The target is the Transcription regulator AsnC/Lrp ligand binding domain-containing protein.

Target sequence: MVTAIVFVNAETDRIPEVAQEIADLDGVTEVYSVTGAIDLVAMVRVRELDDLSAVVSDRLNKVGGIIETETHIAFRAFSKHDLEAAFSLGS

Starting minibinder sequence: SEPRRLLGQLVSAMRSAEDPLLKQAAIFFIVELLEGMPEVDSPESERRTTELGESLLARFRAAEEAWRRREAAASGAHHQ

All structures and outcomes described here come from computed predictions, not from measurements.

The first round makes the change R59E in the binder's third helix, where the arginine rests against the similarly charged target K80. The variant is predicted to engage the target about as strongly as the starting sequence, which remains the working design. The glutamate touches target K80 and L83 but lies near E84, so it may simply trade one repulsion for another.

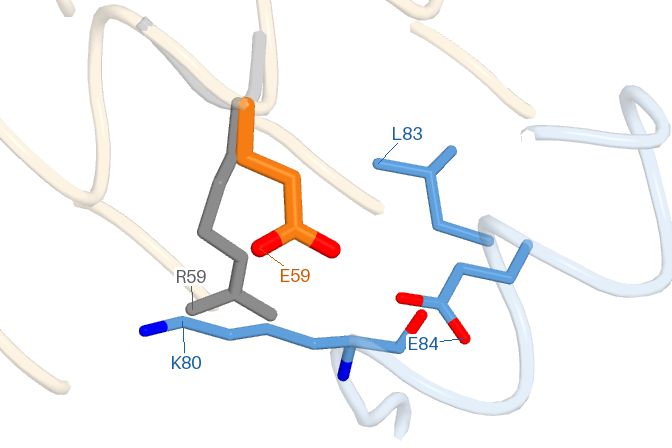
R59E beside target K80, L83 and E84, with the old side chain in gray, the new one in orange and target residues in blue. The close-ups each come from a single predicted structure, whose polar contacts are dashed; the discussion ignores those that don't recur across predictions.

R4K alters a first-helix arginine that leans on target Y32. The binder's modelled hold is neither tighter nor looser, and R4 stays. The lysine keeps the charge and meets target S33 instead, suggesting that the exact partner matters little here.

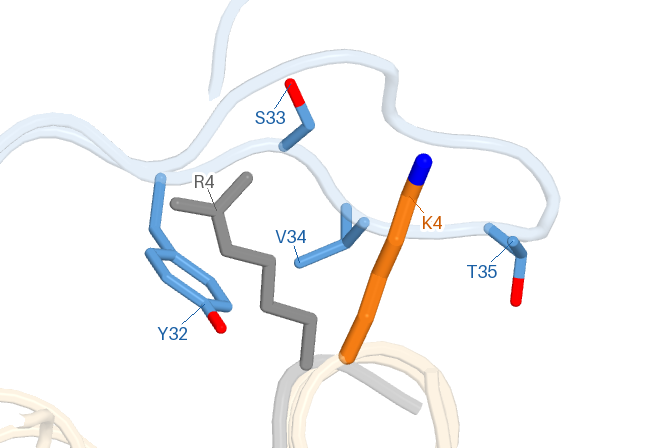
R4K with target Y32, S33 and V34.

R15S shortens another first-helix arginine, which lies against target F7 and I38 and forms a salt bridge with E70. Once this change is made, the binder is expected to grip far more loosely than the working design, so R15 is retained. The variant cannot be placed reliably on the target. Serine probably lacks both the reach to cover the nonpolar pair and the charge to complement E70.

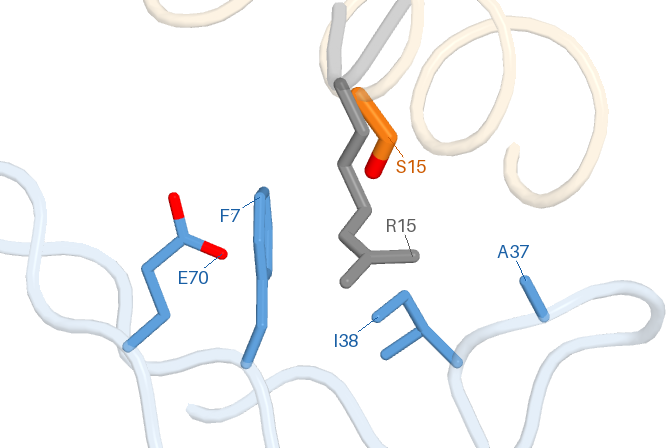
R15S with target F7, I38 and E70.

In the second helix, L34Y replaces a leucine seated on the target's strand residues Y32 and M43. This variant is predicted to engage far less strongly than the working design and is set aside. No dependable bound arrangement emerges, but a rigid ring with a polar tip may be too much for this site to accommodate.

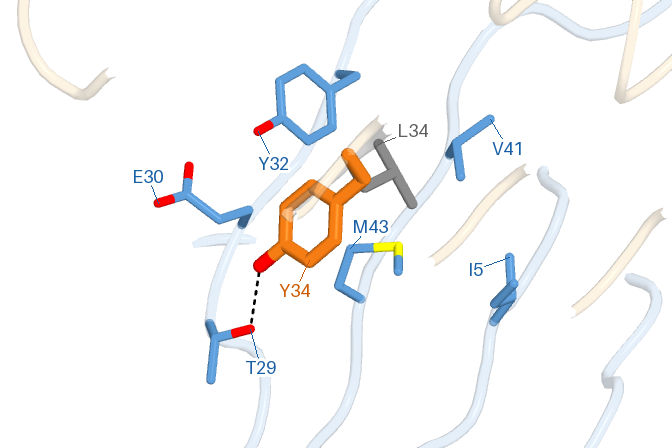
L34Y with target Y32, V41 and M43.

Further along that helix, P38I replaces a proline that only grazes target Y32. The computed hold becomes tighter, and P38I enters the working design. The isoleucine rests against target E30, while binder Q24 loses contact with target F75. The gain could reflect the new contact or the removal of proline, which lacks the backbone hydrogen that a regular helix uses.

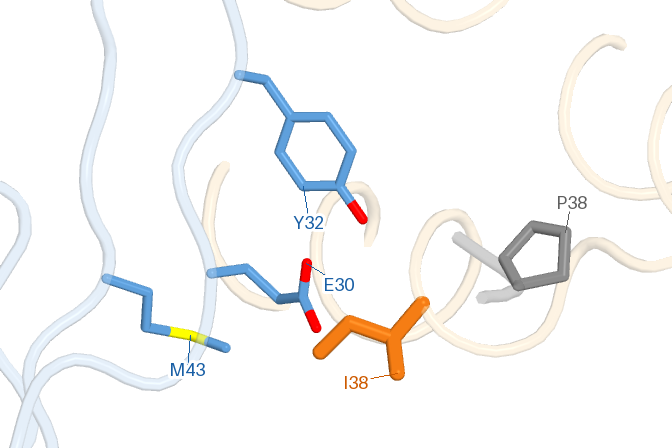
P38I with target E30, Y32 and M43.

L34M returns to the binder leucine that touches target Y32 and M43. With this change, the binder is expected to grip more tightly than the working design, and M34 is carried forward alongside I38. Methionine keeps both partners and also reaches target V41. Its slender, flexible chain plausibly follows the strand surface in a way that neither the shorter leucine nor the bulkier tyrosine can.

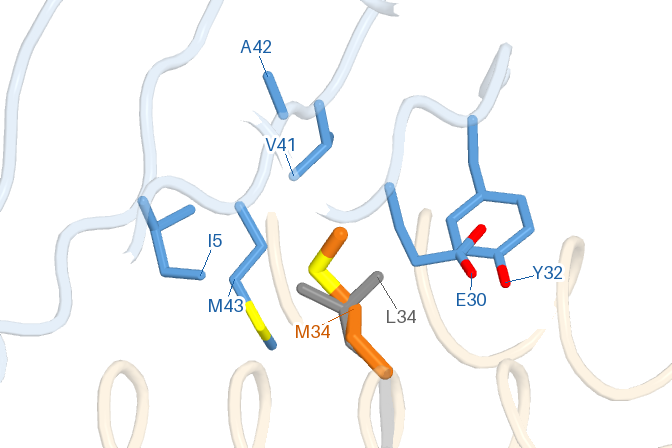
L34M with target Y32, V41 and M43.

M14Q changes a first-helix methionine that contacts target F7 and H72. The variant is predicted to engage more strongly than the working design, which now takes on Q14 as well. Glutamine keeps only F7. Elsewhere, binder A25, R59 and A63 gain contacts with target F78, K80 and L83, respectively, while binder E35 loses packing against target R45. A polar side chain may suit this site, or the binder may settle differently, but the local contacts do not explain the gain.

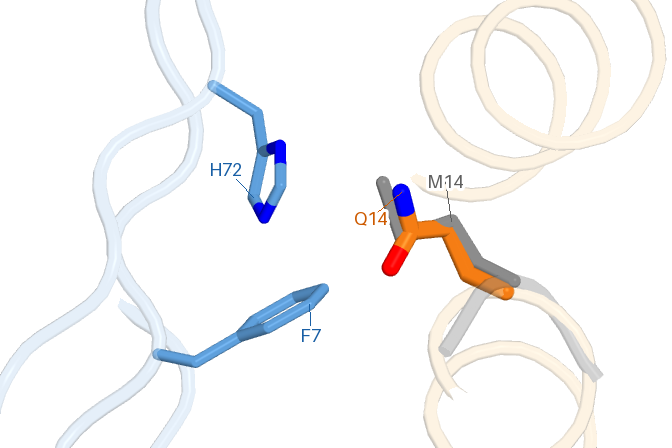
M14Q with target F7 and H72.

The next round, F28M, replaces a second-helix ring that now lies against the target's loop residues F78 and S79. The modelled hold is essentially unchanged, and F28 stays. Methionine touches target A74 and R76 instead, so the loop seems to offer alternative contacts of similar worth.

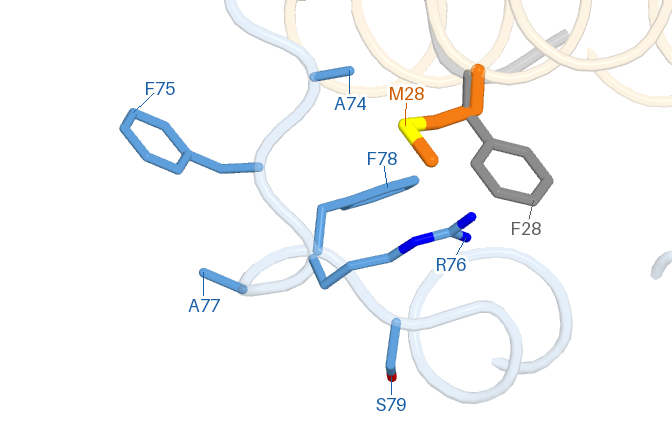
F28M with target A74, R76, F78 and S79.

A66R lengthens a third-helix alanine that sits against target F87. Once it is made, the binder is expected to grip about as tightly as the working design, which keeps A66. The arginine merely brushes target F87 through G90, and binder L21, A25 and F29 lose their respective contacts with target F87, F78 and L83. This part of the interface appears to tolerate some rearrangement.

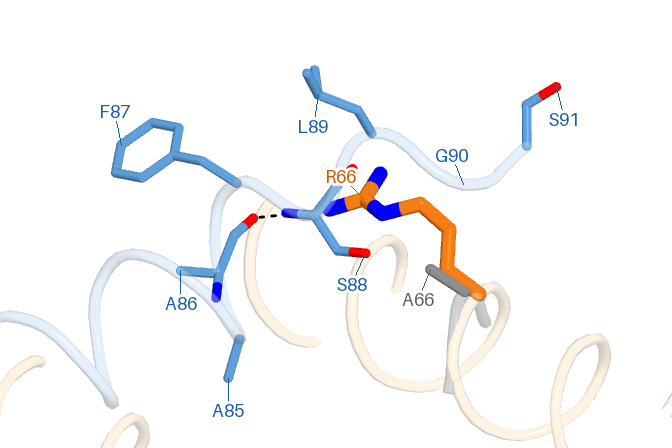
A66R with target F87, S88, L89 and G90.

Q14N shortens the binder glutamine that touches target F7. The variant is predicted to engage about as strongly as the working design, and Q14 is kept. Asparagine still meets F7, which suggests that either length of amide side chain will serve.

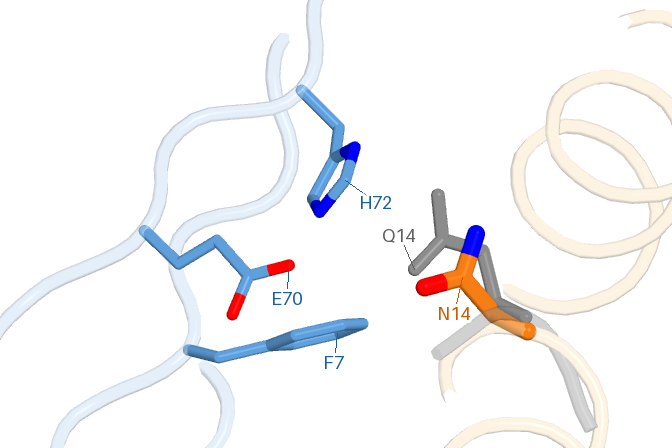
Q14N with target F7, E70 and H72.

L21E puts a charge in place of a second-helix leucine that contacts target F87. The computed hold is neither tighter nor looser, so the change is not adopted. The glutamate forms a hydrogen bond with target S79. Binder L22 also leaves F87, while binder A25 and F29 move onto that ring from target F78 and L83. These gains and losses may roughly cancel.

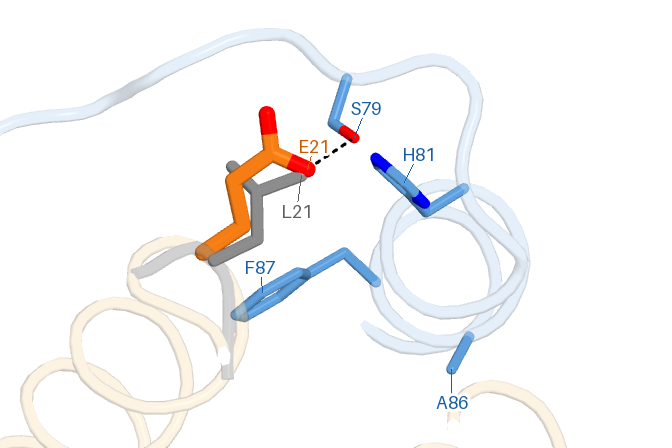
L21E with target S79 and F87.

V11Y enlarges a first-helix valine nestled against target F7 and I38. With tyrosine in place, the binder is expected to grip far more loosely than the working design, and V11 is retained. The ring keeps both partners and adds target A37, and some new contacts form elsewhere. However, binder Q14 and R15 both lose target F7, and binder R4 loses target S33. The extra bulk probably displaces its neighbours on the helix, at a cost the added contacts do not repay.

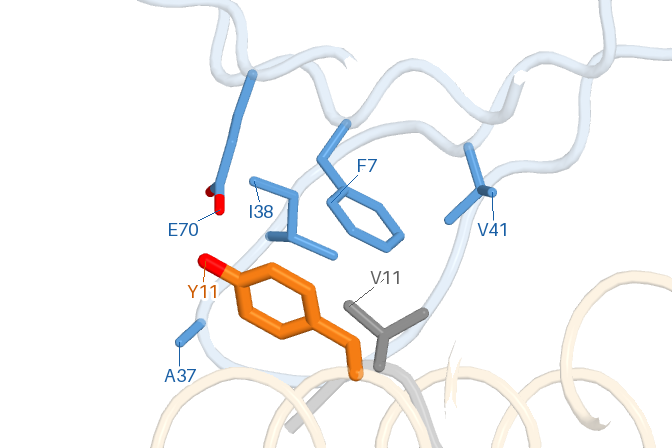
V11Y with target F7, A37 and I38.

I38R replaces the binder isoleucine resting on target E30. This variant is predicted to engage about as strongly as the working design, so I38 stays. Arginine keeps that contact and adds a salt bridge to E30 and a backbone hydrogen bond to target Y32, while binder A63 parts from target L83. Since two such different residues perform alike, reaching E30 or being rid of proline may matter more than charge.

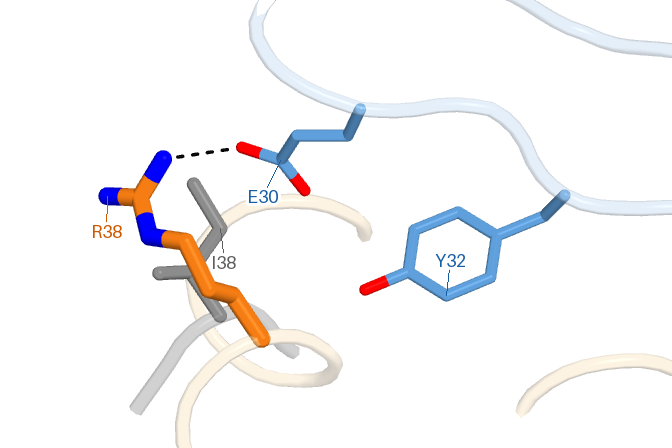
I38R with target E30 and Y32.

F28V substitutes a small branched side chain for the binder ring that touches target F78 and S79. The modelled hold stays about level, and the change is left out. Valine only skims target F75, and binder A25 loses target F78. In possible compensation, binder Q24 meets F75 and binder E35 forms a salt bridge with target R76. As with methionine, the ring seems dispensable.

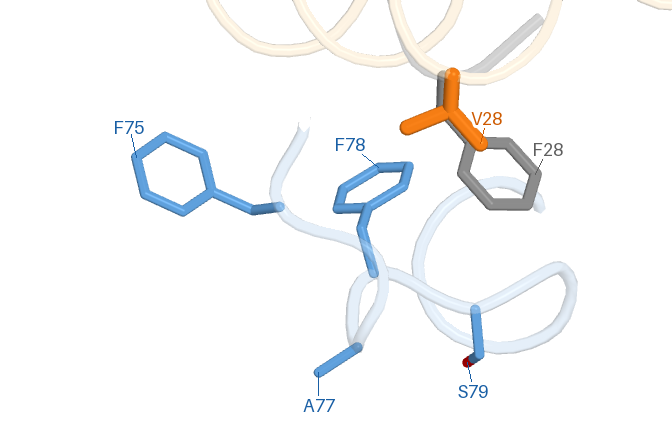
F28V with target F75, F78 and S79.

R69W changes a third-helix arginine that has no lasting contact with the target. After this change, the binder is expected to grip about as tightly as the working design, which keeps R69. Tryptophan finds no consistent partner either, and binder A25 loses target F78. The position probably lies too far outside the interface for a large ring to help.

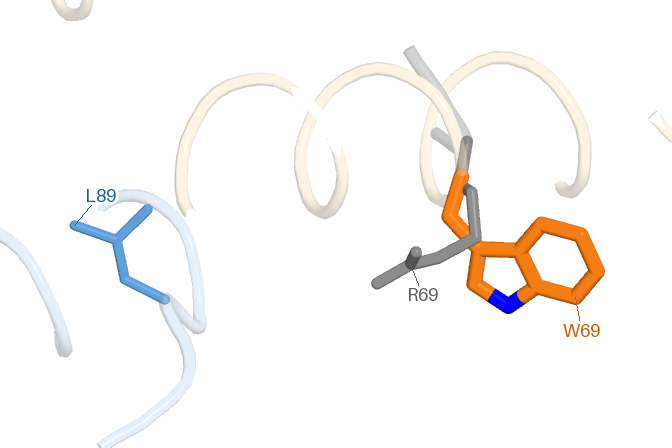
R69W with target L89.

L22F replaces a second-helix leucine lying against target F87. The variant is predicted to engage about as strongly as the working design and is not carried forward. Phenylalanine also touches F87. Around it, binder L21 shifts from F87 to target F78 and A86, binder A25 shifts from F78 to F87, and binder F29 loses target L83. The ring appears to redistribute nonpolar contacts without improving the fit.

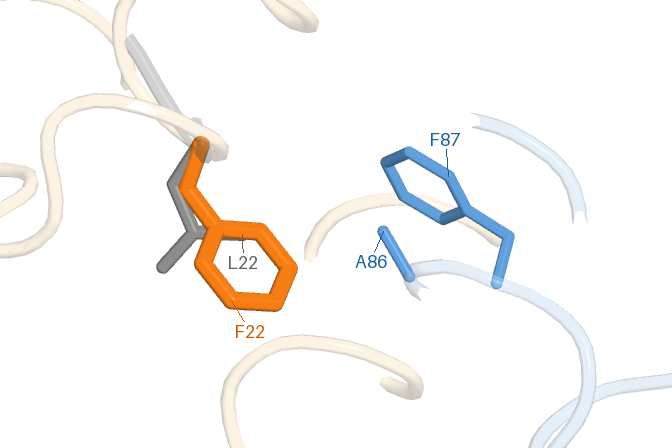
L22F with target A86 and F87.

The best design of the series combines P38I, L34M and M14Q. Its interface is modelled with confidence, and it is predicted to bind far more strongly than the starting design.

Final sequence: SEPRRLLGQLVSAQRSAEDPLLKQAAIFFIVELMEGMIEVDSPESERRTTELGESLLARFRAAEEAWRRREAAASGAHHQ

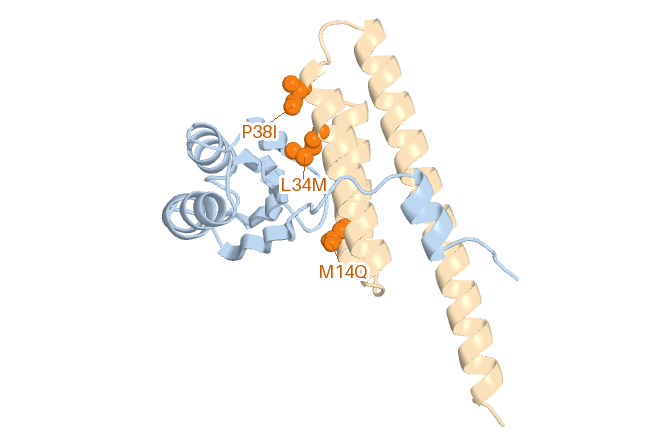
The final complex, with the target in pale blue, the binder in pale orange and the side chains changed by M14Q, L34M and P38I as orange spheres.

Taken together, the predictions favor a binder that fits closely against the target's strands and the adjoining I38. On the binder's first helix, this means a compact nonpolar residue such as V11 against target F7 and I38, and a long, positive R15 that covers the same pair and reaches target E70. At position 14, a polar amide is preferred to methionine. On the second helix, the predictions favor a flexible M34 across target Y32, V41 and M43, and isoleucine or arginine over proline at position 38, beside target E30. Binder L7, I27, I30, V31, E35 and M37 also contact the strands, although their preferences are untested.

The binder positions facing the target's C-terminal loops and helix, namely 21, 22, 28, 59 and 66, accept the changes tried with little predicted effect, as do positions 4 and 69. What the predictions weigh against most heavily is a bulky tyrosine ring at position 11 or 34, and a short, uncharged serine in place of R15.